User: The target is a laminin EGF-like domain-containing protein from Salmoninae: MLCLCMPGYAGPQCARCAPGFYGNPMVIGSTCQPCHCHDNTDPNMLFSDCDGLTGECHSCMHNTAGTHCEICAPGFHGDAVTAKNCTSKTKRPLI

The starting antibody Fv, numbered sequentially along each chain, is: VH: QVQLVQSGAEVKKPGASVKVSCKASGYTIAYSWMNWVRQAPGQGLEWIGVINPENDEIWLDQKFKDRVTITVDKSTSTAYMELSSLRSEDTAVYYCARQRNLFRRLAYWGQGTLVTVSS VL: EIVLTQSPATLSLSPGERATLSCRASESVLYGAVSILNWFQQKPGQPPKLLIHAAFLLESGVPSRFSGSGSGTDFTLTISSLEPEDFAVYFCQQHLSHPSTFGGGTKVEIK

The predicted pose of the binder on its target:
């Protein structure tokens, strides 16, 4: 019988979080939690929503920003989480 | 409060088409994939397909490929599923379901639309 | 396409008893270290309600008496002590690959 990590844990001695989770199991009180990016990351990716240690979301989309894609990016306003309506505050010169 | 509100029940004859609507509120419809699932009376759940409304990519179960059209109207926040060439075995409750990114979970469901196909 | 087989088809139990529902996949639904397998509860006249995703992750607002276990091909939904509102039909679903597929369901009914 192979010893398997608890769900959400991975690596040698189960000392890392599995893809789609974040935390540091080597720190007392820290557990692997599901990434929380408010559906503002690539919907084709099953995992890799966030950094496995810090929980920082990868590649925020929909004009969002913040550690969990929870605020509108600079130059945008609205509600990144519920309404998902981050729109430009002002028009800028053509890029 | 995410809410998916579907169009009302339909009675159709064999060979006709039906178009079911699913109006989304409480989120921007473009940013979540929308699934369609049906359930014949007294039967289990059957996945029909999914659309990514951001780029209109669609995946369908092969059994529906030639008969189903899935679309989203972003301006009205409404998804549509049209099933053509109806048969009696298409009698079912049709659901829309909003997919969440992490692990493709279907967290929010419409109330369902009964489509009855009878002669 | 991945076929999900649920057993038993019907489970007749009394309130307070432990329910154990099985779901077996014809192919592994594992992606990395996580199985893309969901559990739903459905009551008559209602849409399915998501209980568990990723085989073991409890949805917000779902009572802790519900738990999921298993990996790869063999999965279990457990209700530690049945409440009156738990008598319903339960479906498993895989969403690793398209087409997504559901099990045939397990009806948990009052004895």
């Amino acid at each position: 019988m192979l010893c398997l990590c608890m769900p959400g844990y991975a690596g040698p001695q189960c000392a890392r979080c599995a893809p789609g989770f974040y935390g540091n199991p080597m720190v007392i009180g820290s557990t692997c939690q599901p990434c929380h990016c408010h559906d503002n990351t690539d919907p084709n990716m099953l995992f890799s929503d966030c950094d496995g240690l810090t929980g920082e979301c990868h590649s925020c989309m929909h004009n969002t920003a913040g550690t969990h894609c929870e605020i509108c990016a600079p130059g945008f306003h609205g509600d990144a989480v519920t309404a998902k309506n981050c729109t430009s505050k002002t028009k800028r010169p053509l890029i | 409060q995410v809410q998916l509100v579907q169009s009302g029940a339909e009675v159709k004859k064999p060979g006709a088409s039906v178009k079911v609507s699913c109006k989304a509120s409480g989120y921007t419809i473009a940013y979540s994939w929308m699934n369609w699932v049906r359930q014949a009376p007294g039967q289990g759940l059957e996945w029909i397909g999914v659309i990514n409304p951001e780029n209109d990519e669609i995946w369908l179960d092969q059994k529906f490929k030639d008969r189903v059209t899935i679309t989203v109207d972003k301006s009205t926040s409404t998804a549509y599923m049209e099933l053509s060439s109806l048969r009696s075995e298409d009698t079912a409750v049709y659901y829309c379901a909003r997919q969440r990114n992490l692990f493709r979970r279907l967290a929010y469901w419409g109330q369902g639309t009964l489509v009855t196909v009878s002669s | 396409e991945i076929v999900l087989t649920q057993s038993p088809a019907t489970l007749s139990l009394s309130p307070g008893e432990r329910a154990t529902l099985s779901c077996r996949a014809s192919e592994s639904v594992l992606y990395g270290a996580v199985s893309i397998l969901n559990w739903f509860q459905q009551k008559p006249g209602q849409p399915p309600k998501l209980l568990i995703h990723a085989a073991f992750l409890l949805e917000s607002g779902v009572p802790s008496r519900f738990s999921g276990s298993g990996s790869g091909t063999d999965f279990t939904l457990t209700i530690s002590s049945l409440e009156p509102e738990d008598f319903a039909v339960y479906f498993c679903q895989q969403h690793l690959s398209h087409p997504s597929t559901f099990g045939g369901g397990t009806k948990v009914e009052i004895k």

Where does it sit?

Expert: On the target's loops. Heavy-chain CDR-H1 meets target His62 and Thr82 to Lys84, CDR-H3 reaches Asp39 and Pro43, and the light chain shares Phe21, Pro34, Leu46 and Phe47 with CDR-H3. All structures and binding effects here come from computation, not experiment. The best design so far serves as the template for each new one.

User: Heavy-chain Arg100 forms a salt bridge with target Asp39, and Leu102 packs on Pro34. Light-chain Phe56 rests on target Pro7 and Phe21, while Leu96 grazes Leu46. What about heavy-chain Arg100Leu + Leu102Lys with light-chain Phe56Met + Leu96Gly?

Expert: Predicted binding is reduced, with no reliable pose. Losing the salt bridge and an aromatic ring may contribute, but the substitutions cannot be separated.

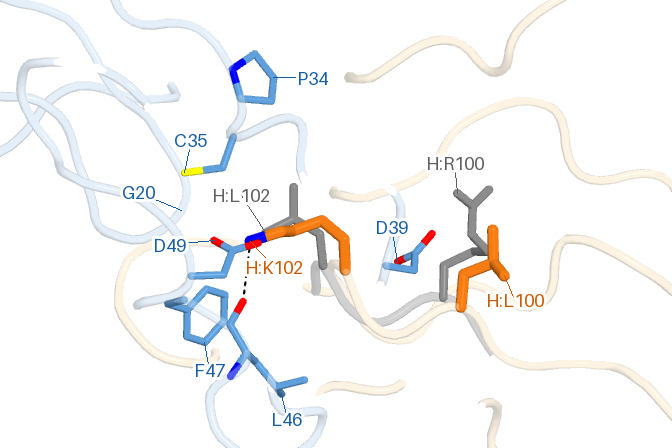
Heavy-chain Arg100Leu + Leu102Lys near target Asp39 and Pro34, with old side chains gray, new ones orange and target residues blue. Dashes in these pictures mark polar contacts in a single prediction; the text counts only contacts that most of the models share.

User: Heavy-chain Tyr31 lies against target His62 and Lys84, and light-chain Leu57 against Phe21 and Pro34. How does heavy-chain Tyr31Asp + Arg100Asp with light-chain Leu57Met fare?

Expert: It reduces predicted binding and leaves the pose uncertain. Heavy-chain Asp100 would put a negative charge beside target Asp39, so repulsion is one plausible cause.

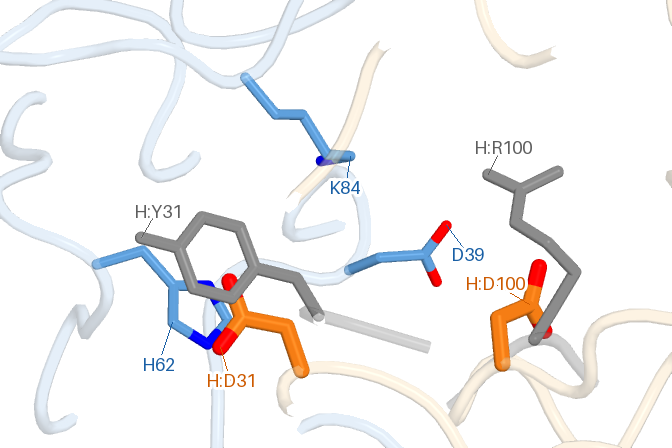
Heavy-chain Tyr31Asp + Arg100Asp with target Asp39, His62 and Lys84.

User: Heavy-chain Gly26 only brushes target Thr82 and Ala83. What does Gly26Pro do?

Expert: Predicted binding is improved, and this becomes the template. Pro26 packs on target Thr82, although heavy-chain Thr28 loses its side-chain hydrogen bonds to the backbone of Ala83 and Lys84. Proline probably helps by adding nonpolar surface and stiffening the loop.

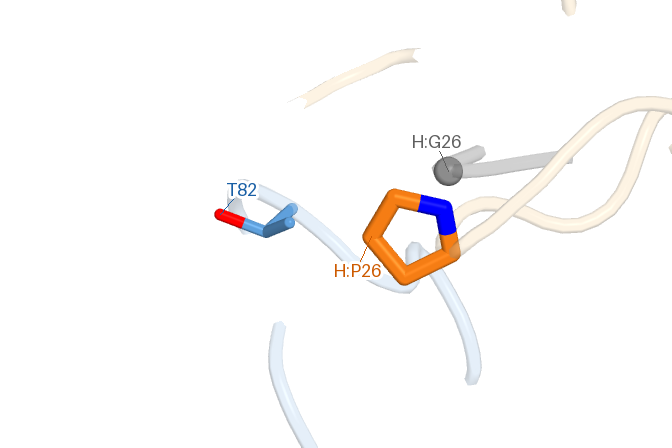
Heavy-chain Gly26Pro beside target Thr82.

User: Light-chain Phe56 and Leu57 together cover target Pro7, Phe21 and Pro34. What happens with Phe56Leu + Leu57Thr?

Expert: Predicted binding is greatly reduced, and no dependable pose emerges. Both side chains shrink, which may leave this hydrophobic patch poorly covered.

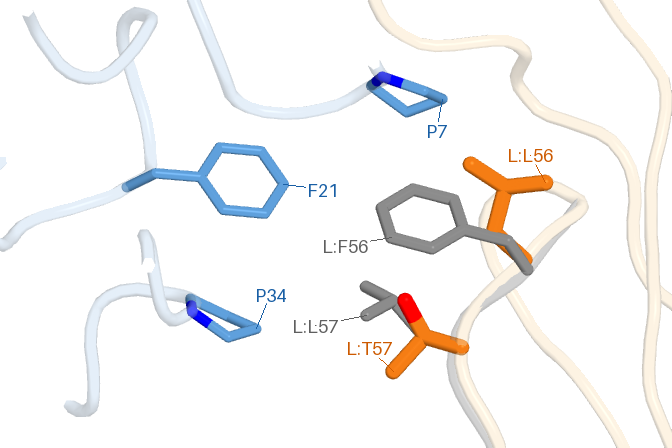
Light-chain Phe56Leu + Leu57Thr, overlaid on the template pose, with target Pro7, Phe21 and Pro34.

User: Heavy-chain Arg104 leans on target Leu46, and light-chain Tyr31 on Leu46 and Phe47. What about heavy-chain Arg104Thr + light-chain Tyr31Thr?

Expert: The pair sharply reduces predicted binding, with no trustworthy pose. Threonine may be too short to reach target Leu46 from one or both positions.

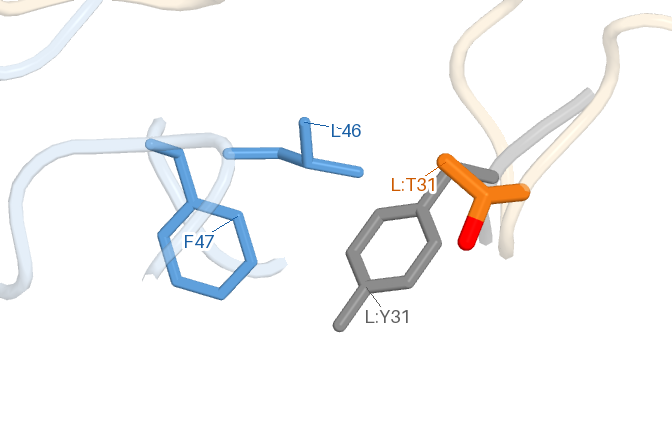
Light-chain Tyr31Thr, overlaid on the template pose, with target Leu46 and Phe47.

User: Heavy-chain Tyr27 packs on target Ala83, and Thr28 shares a backbone hydrogen bond with it. Heavy-chain Asn101 nestles against Asp39 and Pro43, hydrogen bonding to Asp39 and the Thr41 backbone. And Tyr27Arg + Thr28Ile + Asn101Arg?

Expert: Predicted binding is much reduced, and the pose is unresolved. Arginine may be too large for the space Asn101 fills, though the CDR-H1 substitutions could also matter.

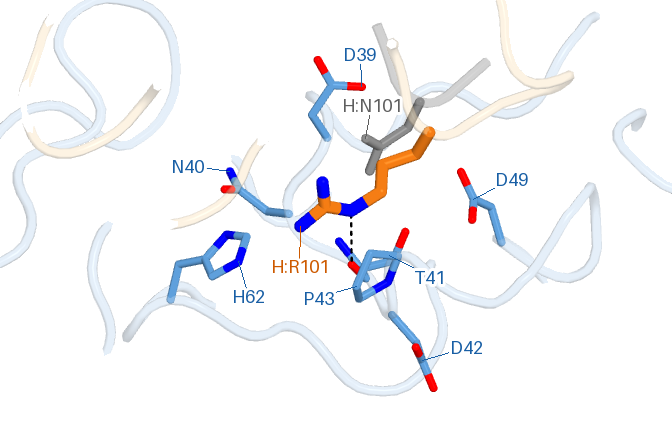
Heavy-chain Asn101Arg by target Asp39, Thr41 and Pro43.

User: Light-chain Gly32 has no stable contact with the target. What comes of Gly32Glu?

Expert: Predicted binding is essentially unchanged, so the template stays. Glu32 just skims target Pro19, suggesting a tolerant position at the rim.

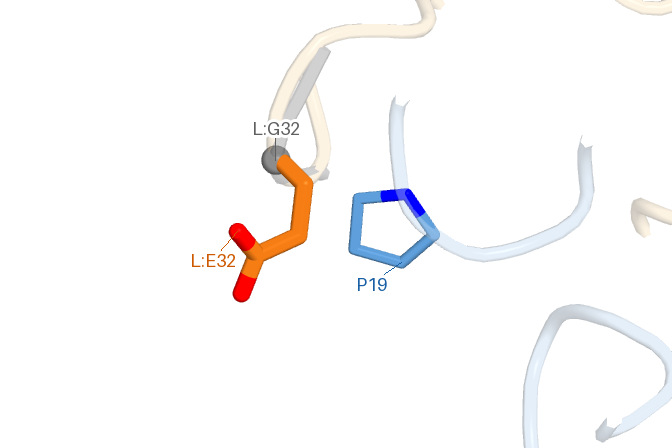
Light-chain Gly32Glu near target Pro19.

User: Light-chain Ala33 lightly touches target Pro7, Gly8, Tyr9 and Ala18. What if Ala33Thr + Phe56Asp joins heavy-chain Tyr27Leu + Asn101Arg?

Expert: Predicted binding is strongly reduced, without a credible pose. Heavy-chain Arg101 is again a suspect, but so is light-chain Asp56, which would place a charge against a nonpolar patch.

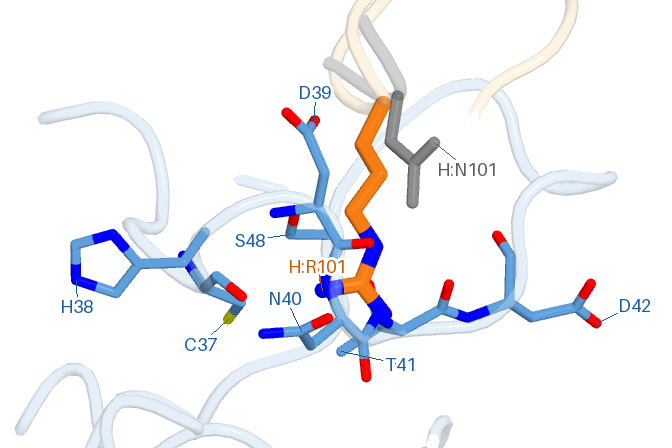
Heavy-chain Asn101Arg, overlaid on the template pose, with target Asp39, Asn40 and Thr41.

User: Heavy-chain Trp33 sits on target Pro43, and light-chain Tyr31 on Leu46 and Phe47. How about heavy-chain Trp33Phe + light-chain Tyr31Lys?

Expert: This improves predicted binding, and both carry forward. The new residues keep the same partners, so the contacts do not explain the gain. Lysine's long hydrocarbon stem can apparently stand in for the tyrosine ring.

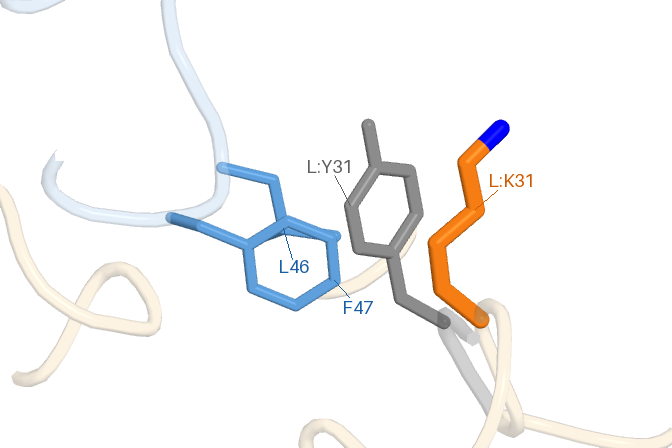
Light-chain Tyr31Lys against target Leu46 and Phe47.

User: Heavy-chain Phe33 now covers target Pro43, Arg100 still pairs with Asp39, and light-chain Ile36 contacts Leu46. What about heavy-chain Phe33Gly + Arg100Tyr with light-chain Ile36Leu?

Expert: Predicted binding is greatly reduced. Heavy-chain Gly33 leaves target Pro43, Tyr100 hardly reaches Asp39, and Asn101 loses its bond to the Thr41 backbone. Light-chain Leu36 shifts to target Phe47, and Lys31 lets go of Leu46. New heavy-chain contacts with target His62 and Cys35 apparently cannot offset this loosening of the central loop.

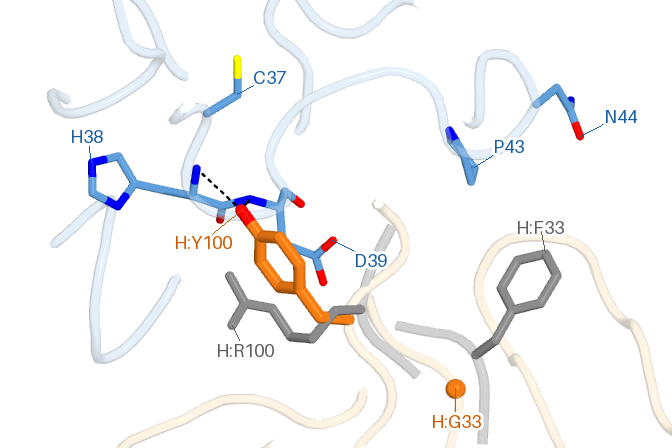
Heavy-chain Phe33Gly + Arg100Tyr with target Asp39, Pro43 and Asn44.

User: Heavy-chain Phe33, Arg100 and Leu102 meet target Pro43, Asp39 and Pro34, respectively. What does Phe33Leu + Arg100Ser + Leu102Glu give?

Expert: Predicted binding is improved, making this the template. Leu33 still packs on target Pro43, while Glu102 rests on Ser48 and hydrogen bonds to its side chain and backbone. Heavy-chain Asn52 and Asn101 gain bonds to target Asn44 and Thr41. These additions may outweigh the salt bridge that Ser100 gives up and the loss of light-chain Lys31 packing on target Phe47.

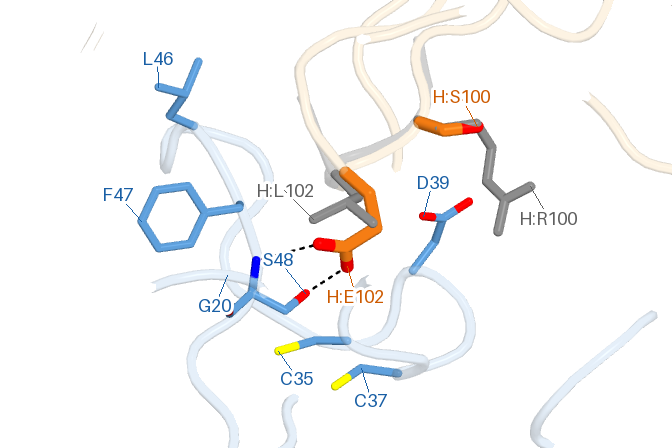
Heavy-chain Arg100Ser + Leu102Glu with target Cys35, Asp39 and Ser48.

User: Heavy-chain Tyr27 now lies on target Lys84, Ser32 and Ser100 only graze Asp39, and light-chain Gly32 has no steady partner. What about heavy-chain Tyr27Thr + Ser32His + Ser100Arg with light-chain Gly32Glu?

Expert: Predicted binding is improved, and all four enter the template. Heavy-chain Thr27 keeps target Lys84 and hydrogen bonds to the Thr82 backbone, His32 packs on Asp39 and Lys84, and Arg100 restores the salt bridge. That positive charge may help offset heavy-chain Glu102, now close to target Asp39 and no longer packed on Ser48. Light-chain Glu32, neutral on its own earlier, only skims target Pro19 and Phe47, so the gain probably comes from the heavy chain.

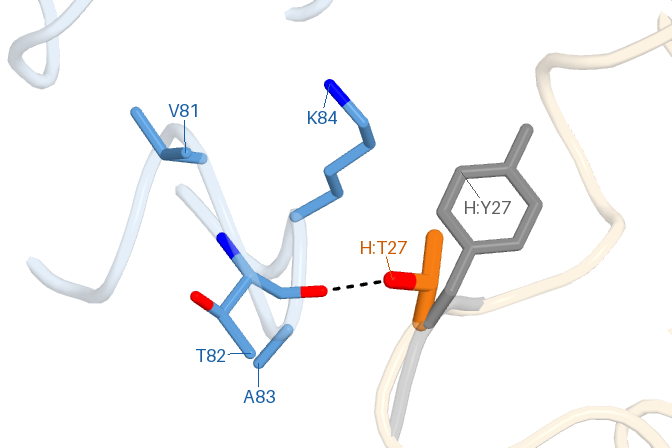
Heavy-chain Tyr27Thr beside target Thr82, Ala83 and Lys84.

User: Heavy-chain Phe103 packs on target Phe21 and Phe47, its backbone bonded to that of Leu46. Heavy-chain Tyr31 still meets His62 and Lys84, and light-chain Phe56 and Leu57 cover Pro7, Phe21 and Pro34. And heavy-chain Tyr31Phe + Phe103Leu with light-chain Phe56Ser + Leu57Trp?

Expert: The combination greatly reduces predicted binding, although most contacts survive. Light-chain Ser56 loses target Phe21, Trp57 adds Gln33, and heavy-chain Glu102 loses its bond to the Ser48 backbone. Removing the rings at heavy-chain 103 and light-chain 56 may loosen the fit around target Phe21.

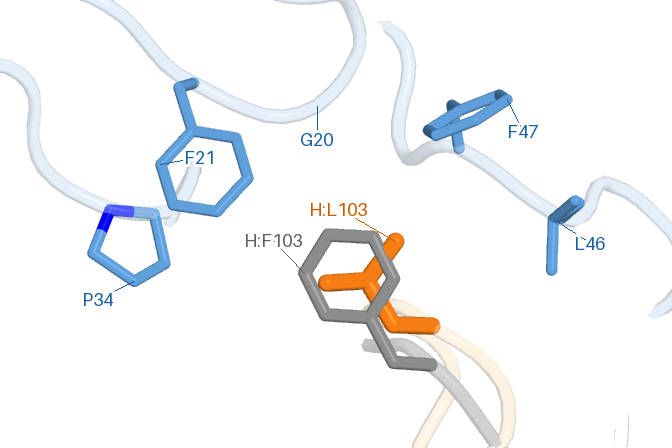
Heavy-chain Phe103Leu among target Phe21, Leu46 and Phe47.

User: Heavy-chain Thr27 bonds to the target Thr82 backbone and touches Lys84. What if Thr27Asp accompanies Phe103Leu?

Expert: Predicted binding is reduced. Asp27 packs on target Ala83 and Lys84 but drops the Thr82 bond, and Leu103 loses Phe21. Heavy-chain Thr28 and Glu102 also lose their bonds to the Ala83 and Ser48 backbones. Either substitution could be responsible, and extra light-chain packing on target Pro19 and Phe47 does not compensate.

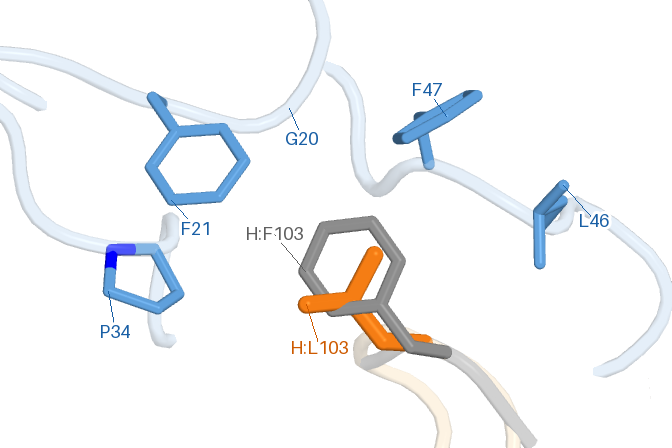
Heavy-chain Phe103Leu with target Gly20, Phe21 and Phe47.

User: Light-chain Phe56 packs on target Pro7 and Phe21. What does Phe56Tyr do alone?

Expert: It leaves predicted binding about the same, and the template keeps Phe56. Tyr56 stays on target Pro7 and hydrogen bonds to its backbone but loses Phe21, seemingly an even trade.

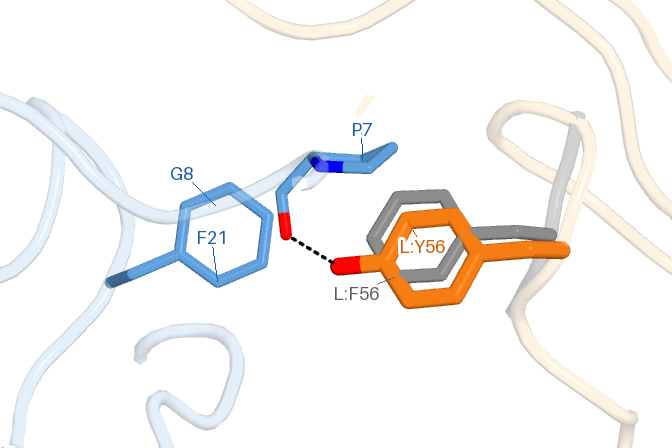
Light-chain Phe56Tyr with target Pro7, Gly8 and Phe21.

User: Heavy-chain Thr28 bonds backbone to backbone with target Ala83 and packs on Lys84, while Arg100 pairs with Asp39. How about Thr28Glu + Arg100Tyr?

Expert: Predicted binding is reduced. Glu28 keeps the backbone bond but leaves target Lys84, forming no salt bridge with it. Tyr100 only packs on target Asp39, while heavy-chain Arg98 loses its own bridge to Asp39 and Asn101 its bond to the Thr41 backbone. The bulky ring may disturb this polar network.

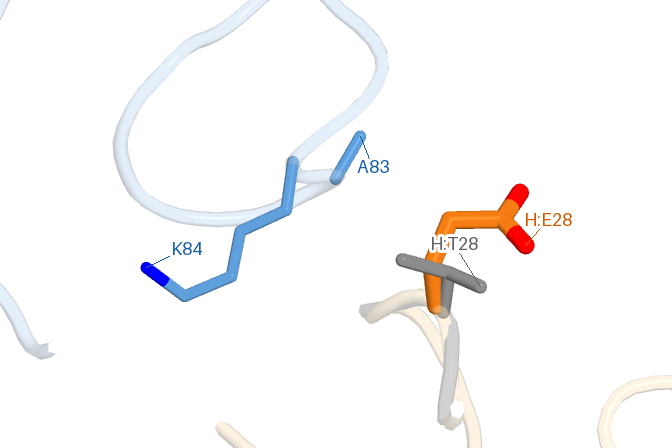
Heavy-chain Thr28Glu beside target Ala83 and Lys84.

User: Heavy-chain Arg104 and light-chain Ile36 both contact target Leu46, near heavy-chain Phe103 on Phe21 and Phe47. What about heavy-chain Arg100Tyr + Phe103Ile + Arg104Asp with light-chain Ile36Asp?

Expert: Predicted binding is severely reduced, and no reliable pose remains. Aspartates are likely poor neighbors for hydrophobic target Leu46, and a salt bridge and an aromatic ring disappear at the same time.

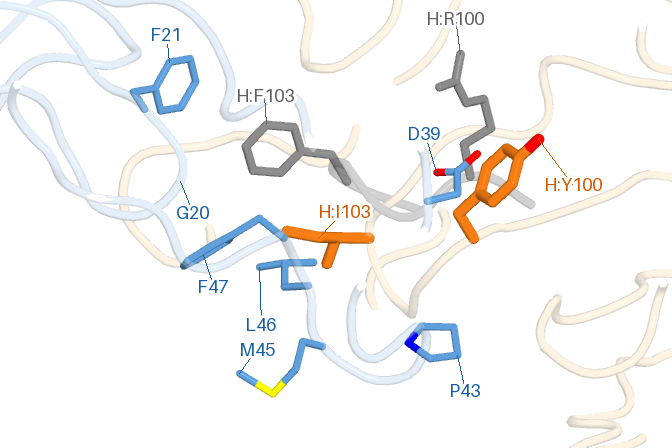
Heavy-chain Arg100Tyr + Phe103Ile, overlaid on the template pose, with target Phe21, Asp39 and Phe47.

User: Which design is best overall?

Expert: The template with heavy-chain Gly26Pro + Tyr27Thr + Ser32His + Trp33Leu + Leu102Glu and light-chain Tyr31Lys + Gly32Glu. Its predicted binding is greatly improved over the start, and its modelled interface is confident.

Its sequence is: VH: QVQLVQSGAEVKKPGASVKVSCKASPTTIAYHLMNWVRQAPGQGLEWIGVINPENDEIWLDQKFKDRVTITVDKSTSTAYMELSSLRSEDTAVYYCARQRNEFRRLAYWGQGTLVTVSS VL: EIVLTQSPATLSLSPGERATLSCRASESVLKEAVSILNWFQQKPGQPPKLLIHAAFLLESGVPSRFSGSGSGTDFTLTISSLEPEDFAVYFCQQHLSHPSTFGGGTKVEIK

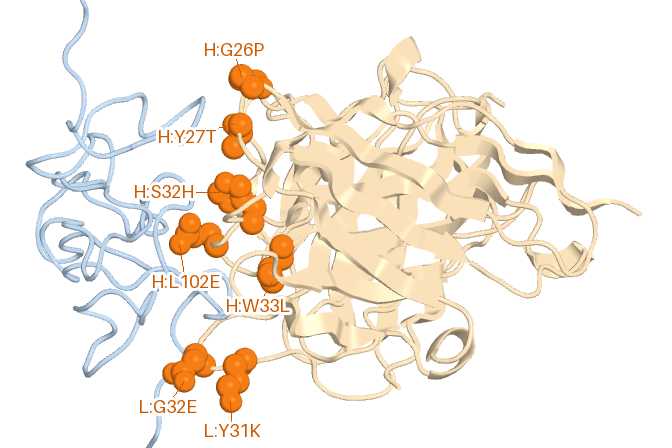
The whole final complex, with the target pale blue, the binder pale orange and side chains that differ from the start as orange spheres.

User: What does this target want from a binder?

Expert: The predictions favor a polar network around target Asp39, Thr41 and Ser48: heavy-chain Arg98 and Arg100 for salt bridges, His32 for packing, and Asn101 and Glu102 for hydrogen bonds. An improved design tolerates Ser100, so that bridge seems helpful but not essential. At target Thr82 to Lys84, compact heavy-chain Pro26, Thr27 and Thr28 are favored, with Tyr31 reaching His62.

The hydrophobic surfaces call for nonpolar cover: heavy-chain Phe103 on target Phe21 and Phe47, an aromatic ring at light-chain 56 on Pro7, light-chain Leu57 on Phe21 and Pro34, and heavy-chain Leu33 on Pro43. Target Leu46 suits light-chain Ile36 and the long stems of light-chain Lys31 and heavy-chain Arg104.

The predictions disfavor glycine at heavy-chain 33, tyrosine or aspartate at 100, arginine at 101, losing the rings at heavy-chain 103 or light-chain 56, and short polar or acidic residues against target Leu46. These warnings come from combined substitutions, so each one is an inference.